Interviewer: How does a small helical binder grip a site where aromatic rings and prolines lie among charged side chains and exposed backbone? It has to cover the greasy parts without stranding the polar ones.

The target is the putative bacterial glyoxalase superfamily protein PhnB: MTRTVFALARYEDPAKAIEFLAAAFGFTAHEVSKDDSGAVVHAELLVGDDMIMIGKGQPGGPGIYVAVDDPDAHHDHAKAAGATITMELVDQSYGSREYGCADIEGNTWFFGTYRP

The starting binder has 94 residues: SRRARRRVFFLVIALKQIIIETDDPKLKEELKRIAEEYEAALARMLKGGGLSAEEEEREARYLEQAFYSSSVIKAYQREKPNGFSLEEFRRMYQ

Modelled complex:
């Protein structure tokens, strides 16, 4: 069974973004596509058993939520790698331990223990 | 129902992003009150409060409709015309 819907994040510099997302969030580049000039215009990153799409374009779209087993360790690692914490790490009333951050181009991410 | 809870959860996530991106303190405060209502609804659904799956679906649709028709959220959109897109959010999480 193939996937039919994927989250998409856009970046002015996808190549730099891919490096950051790997270093900060532990994502793994699976496929990388370049235009005729050699600039990265699209990529697919593995996120656990799932995948997200990276495209060239203006950042600032809808934030992406990723379920993680250890949000405390994830938070500390992401912050050390240069993510900006935008929502402090807390236990939410609905039973998820979550934090939020912005990446190097200001795209919003949330990481938490709740698995929708 | 899992579908209803998932829909409400992503509305909570959208509200958190909107709050982070909102600079007007009065608007931000009102958005936080709205977020608390949606979070409480999600907490009740997850705790198991005697609602049928159909009742949860109905509540989720109500919250979704209220979200997209909210004057406070529309005011956010006027403040940030190049920011978070409700239409993109709907497509991504619907």
């Amino acid at each position: 069974m193939t996937r039919t819907v994927f989250a998409l994040a856009r970046y002015e510099d996808p190549a730099k973004a891919i490096e950051f997302l790997a270093a900060a969030f532990g994502f793994t580049a699976h496929e990388v596509s370049k235009d005729d000039s050699g600039a990265v215009v699209h990529a697919e990153l593995l996120v656990g058993d799932d995948m997200i799409m990276i495209g060239k374009g203006q950042p600032g779209g809808p934030g992406i939520y990723v379920a993680v087993d250890d949000p405390d360790a994830h938070h500390d690692h992401a912050k050390a790698a240069g993510a900006t914490i935008t929502m402090e790490l807390v236990d939410q009333s609905y039973g998820s331990r979550e934090y939020g951050c912005a990446d190097i181009e200001g795209n919003t991410w949330f990481f938490g223990t709740y698995r929708p | 129902s899992r579908r209803a809870r998932r829909r409400v959860f992503f509305l909570v996530i959208a509200l958190k992003q909107i709050i982070i991106e909102t600079d007007d303190p009065k608007l931000k405060e009102e958005l936080k009150r709205i977020a608390e209502e949606y979070e409480a609804a999600l907490a009740r659904m997850l705790k198991g409060g005697g609602l049928s799956a159909e009742e949860e679906e109905r509540e989720a649709r109500y919250l979704e409709q209220a979200f997209y028709s909210s004057s406070v959220i529309k005011a956010y959109q006027r403040e940030k015309p190049n920011g978070f897109s409700l239409e993109e959010f709907r497509r991504m999480y619907q």

Designer: Each step changes the binder and is compared with the running best. All structures and binding effects here are computed, and only experiments could confirm them.

Interviewer: What happens with F10→Y and I13→E, in helix 1?

Designer: The pair ranks far worse. Position 10 loosens against target P116, while position 13 trades packing on target F110 for a hydrogen bond to Y94. The new carboxylate sits near target E98, so repulsion may contribute.

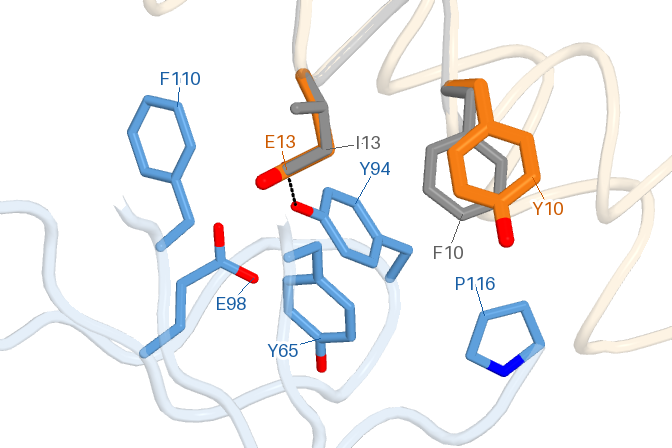
I13→E and F10→Y, old side chains gray and new ones orange, with target Y94, E98, F110 and P116 in blue. Throughout, dashed lines are the polar contacts of just the one model drawn; the discussion ignores those that don't recur across predictions.

Interviewer: And F10→L?

Designer: Predicted affinity falls. Leucine loses the ring's contact with target P116, and binder Y93 loses its hydrogen bond to the target's G63 backbone. A flat aromatic face probably suits proline better.

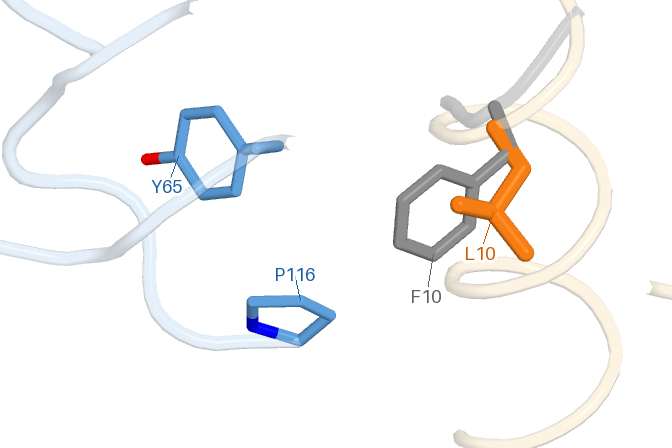
F10→L beside target Y65 and P116.

Interviewer: What about S85→L, in a loop?

Designer: It brings a large predicted loss. Serine only grazes target P62, and the variant has no reliable placement, so the contacts leave this unexplained.

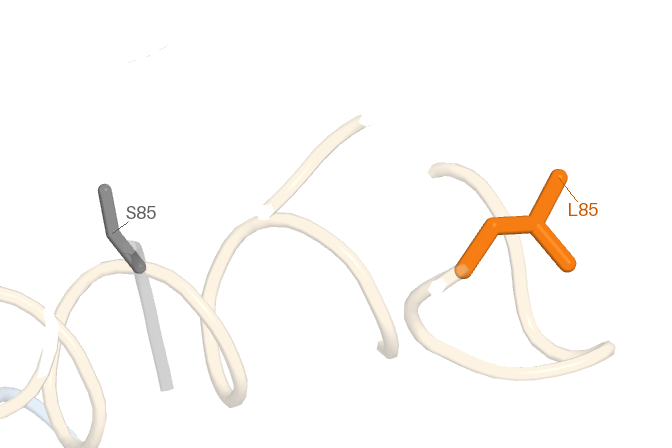
S85→L, overlaid on the earlier design's pose.

Interviewer: How does R6→I fare in helix 1?

Designer: It ranks worse. Isoleucine still rests on target P116, but binder F10, M92 and Y93 lose contact with target P116, A7 and G63, respectively. The binder may settle differently.

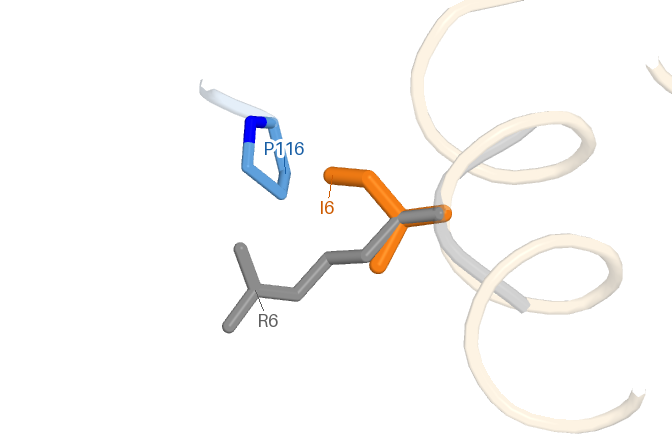
R6→I beside target P116.

Interviewer: And L46→E, in helix 2?

Designer: Predicted affinity falls sharply, and the binding pose becomes uncertain. Leucine lies against target Y94 and Y114, where burying a charge would probably be costly.

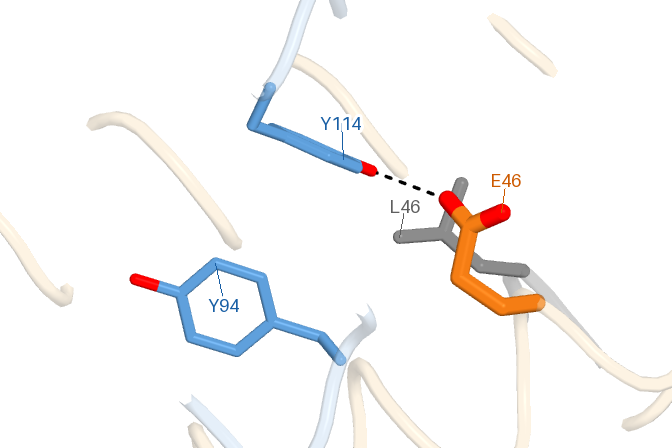
L46→E with target Y94 and Y114.

Interviewer: What does L42→Y do, a turn earlier?

Designer: It ranks far worse. Leucine nestles against target Y94, whereas the variant cannot be placed with confidence. Tyrosine may be the wrong shape or too polar for that space.

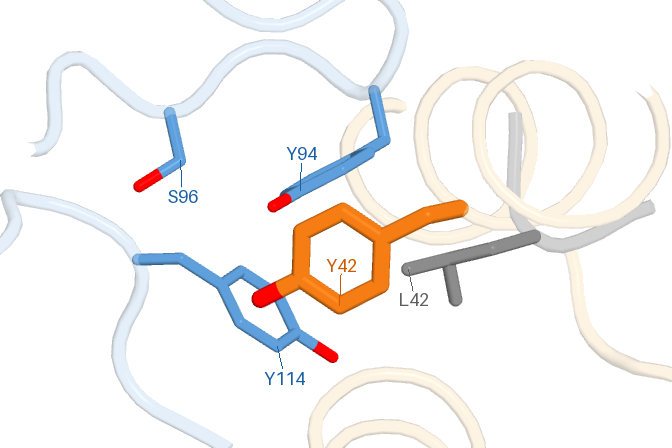
L42→Y, overlaid on the earlier pose, with target Y94, S96 and Y114.

Interviewer: Suppose K16→E, in helix 1, comes with L46→K?

Designer: The predicted loss is large. Binder K16 touches target M87 and F110, hydrogen-bonds to Q92 and Y94, and forms a salt bridge with E98. Reversing its charge could repel that glutamate, while the other change puts charge beside the target's tyrosines. With no dependable pose, either or both could be responsible.

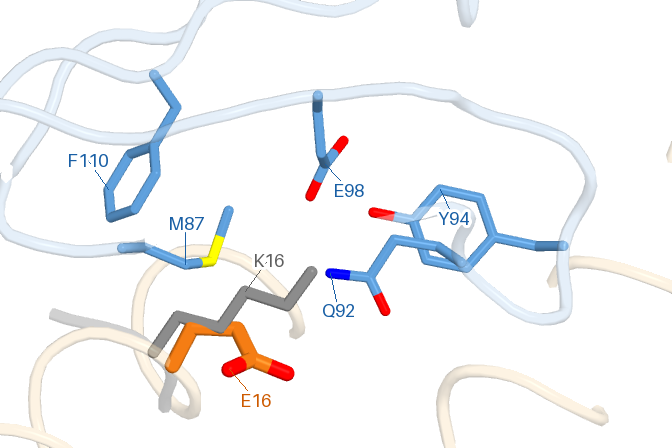
K16→E among target M87, Q92, Y94, E98 and F110.

Interviewer: What about the loop change G83→Y?

Designer: That ranks far worse, with its placement unresolved. Glycine only brushes target G60, so lost contact explains little. The loop may need glycine's flexibility or small size.

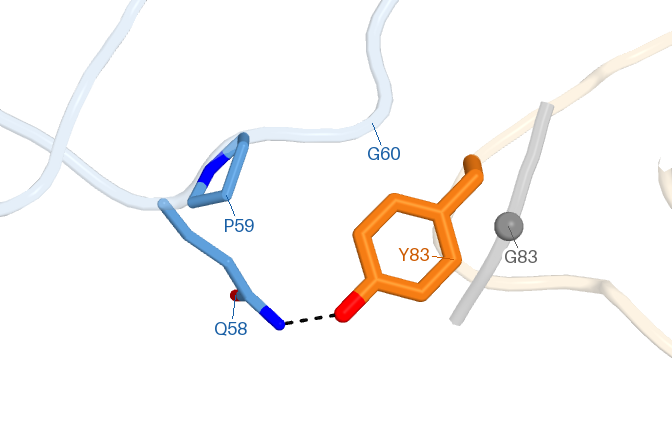
G83→Y near target Q58, P59 and G60.

Interviewer: And F9→T with I20→V, both in helix 1?

Designer: Predicted affinity falls steeply, and no clear pose emerges. Binder F9 meets target Y65, Y94, Y114 and P116, while I20 meets target T86 and F110. Both replacements are smaller and presumably cover less, though their effects cannot be separated.

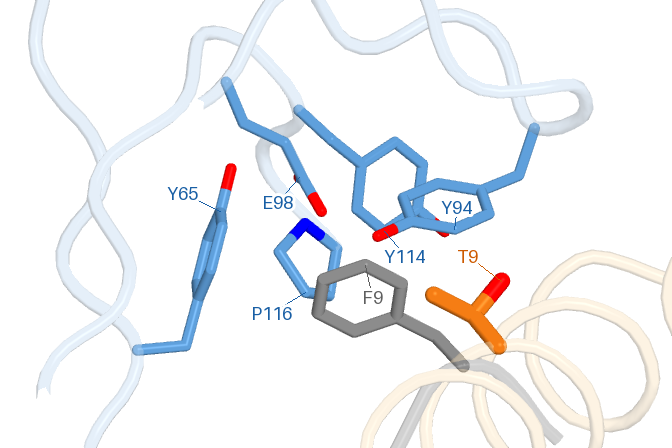
F9→T with target Y65, Y94, Y114 and P116.

Interviewer: How about R2→I in helix 1 with E39→F in helix 2?

Designer: Together they rank far worse. Position 2 loses its hydrogen bond to the target's P116 backbone, while position 39 stays against target Y94. Binder I13 gains contact with target Y65, but binder F10, K16 and M92 let go of target P116, Q92 and A7, respectively.

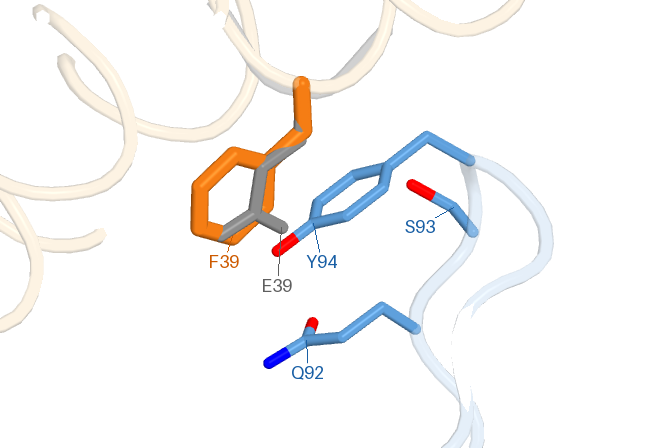
E39→F beside target Q92, S93 and Y94.

Interviewer: What comes of L42→N?

Designer: A large predicted loss, without a trustworthy pose. Asparagine, like tyrosine, adds polarity and alters the shape, suggesting that leucine's nonpolar fit against target Y94 matters.

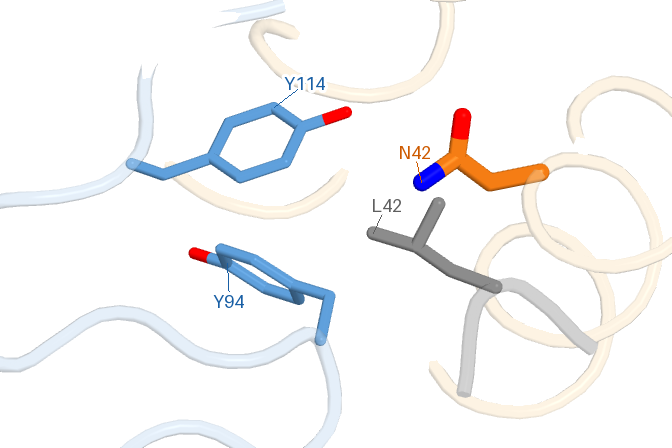
L42→N with target Y94 and Y114.

Interviewer: And K16→R with Q17→N, neighbours in helix 1?

Designer: This step ranks far worse, and its pose is doubtful. Binder Q17 hydrogen-bonds to the target backbone at G61 and G63 and lies against P62, T108 and F110. Asparagine may not reach, or arginine may crowd lysine's place. Similar chemistry does not guarantee similar geometry.

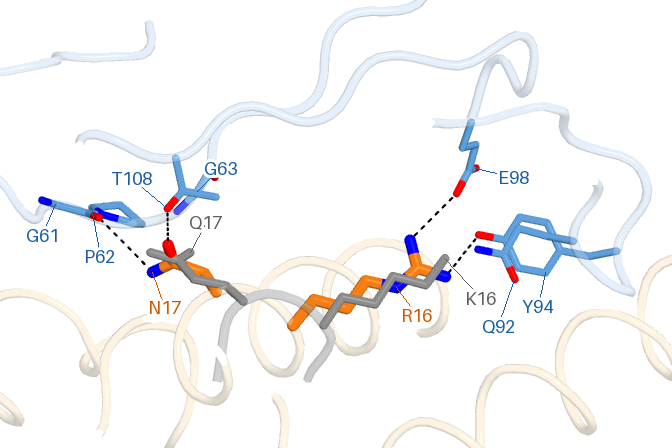
K16→R and Q17→N with target G61, G63, Q92, Y94 and E98.

Interviewer: What does F84→Y do in the loop?

Designer: Predicted affinity falls a long way. The ring keeps target P62 but leaves G61, and binder F89 and M92 lose target P62 and A7, respectively. Accommodating the hydroxyl may disturb this cluster.

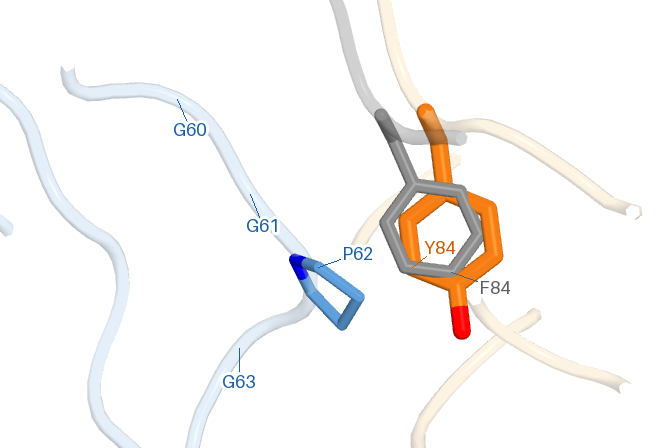
F84→Y beside target G60 through G63.

Interviewer: And R6→L with E39→Y?

Designer: They rank far worse. The positions keep their respective target partners, P116 and Y94. Elsewhere, the same contacts come and go as with R2→I and E39→F. An aromatic residue at 39 is the shared suspect, but no step isolates it.

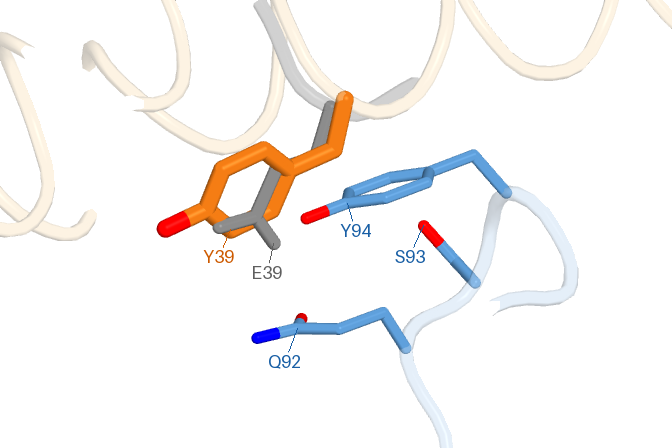
E39→Y beside target Q92, S93 and Y94.

Interviewer: What about F10→Y alone?

Designer: It ranks better and becomes the running best. Tyrosine rests on target P116 as phenylalanine does, so no new contact explains the predicted gain. It does point to I13→E as the likely problem in the first step.

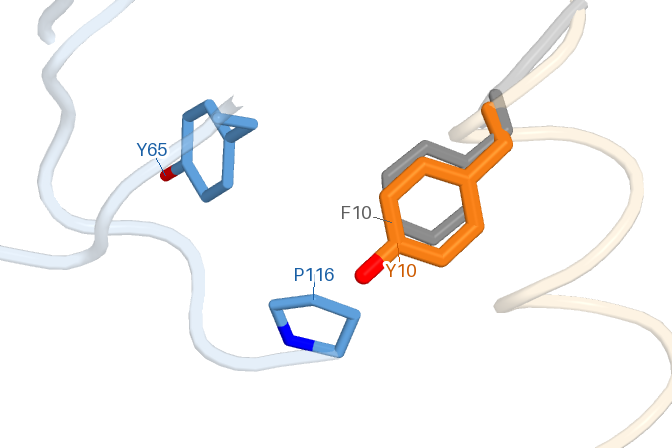
F10→Y with target Y65 and P116.

Interviewer: On that background, what of A14→G in helix 1 and T22→A in a loop?

Designer: Predicted affinity rises, and both join Y10 in the running best. Neither position holds a steady target contact before or after, so any effect is presumably indirect, and neither change can be credited alone.

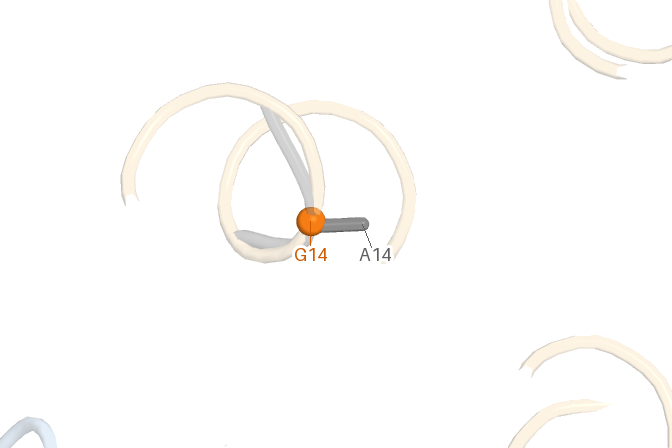
A14→G in the binder.

Interviewer: And I20→M with Y93→K, in helices 1 and 5?

Designer: The result is a large predicted loss, so the running best stands. Methionine keeps target T86 but exchanges F110 for T108, while lysine gives up tyrosine's hydrogen bond to the target's G63 backbone. Either could matter.

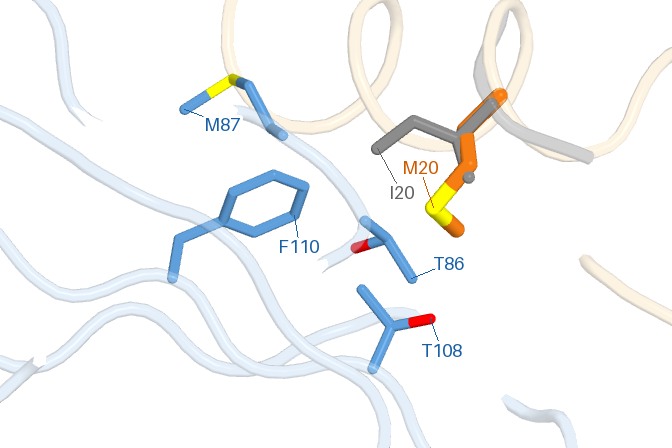
I20→M with target T86, M87, T108 and F110.

Interviewer: Which design comes out best overall?

Designer: The one carrying F10→Y, A14→G and T22→A, which ranks far better than the start and has a confidently predicted interface. Most starting contacts persist. Binder E88 now forms a salt bridge with target R10, while binder K16 keeps its hydrogen bond to target Q92 but lacks its earlier links to Y94 and E98.

Its sequence is: SRRARRRVFYLVIGLKQIIIEADDPKLKEELKRIAEEYEAALARMLKGGGLSAEEEEREARYLEQAFYSSSVIKAYQREKPNGFSLEEFRRMYQ

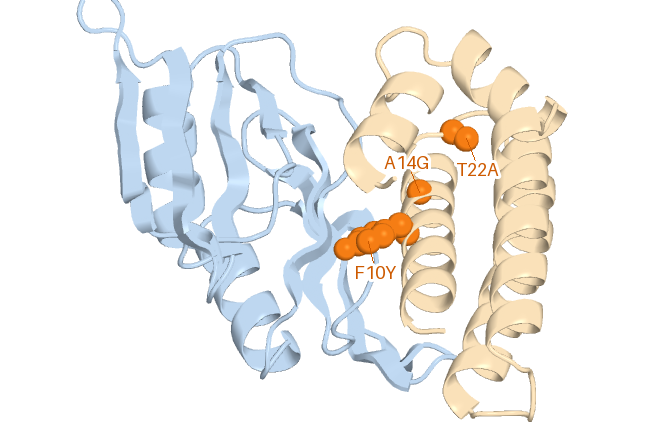
The final complex, with the target pale blue, the binder pale orange and the changed side chains as orange spheres.

Interviewer: So what does this target want from a binder?

Designer: The predictions favor nonpolar cover around target Y94 and Y114, supplied by binder F9, V12, L42 and L46, and an aromatic ring at binder position 10, preferably tyrosine, against target P116. Binder I13 and I20 provide branched hydrophobic side chains for target F110, while binder F84, F89 and M92 gather around target P62.

They also favor keeping the polar anchors: binder K16 for target Q92, and binder R2, Q17 and Y93 for the target backbone. The evidence for those, as for F9 and I20, comes from paired changes.

The predictions argue against charge at binder positions 13 and 46, at least the charges tried, polar replacements at 42, a hydroxyl at 84, bulk at 83 and 85, isoleucine for R6 and possibly aromatics at 39. Positions with little or no target contact deserve attention too, since changing them can move predicted affinity in either direction.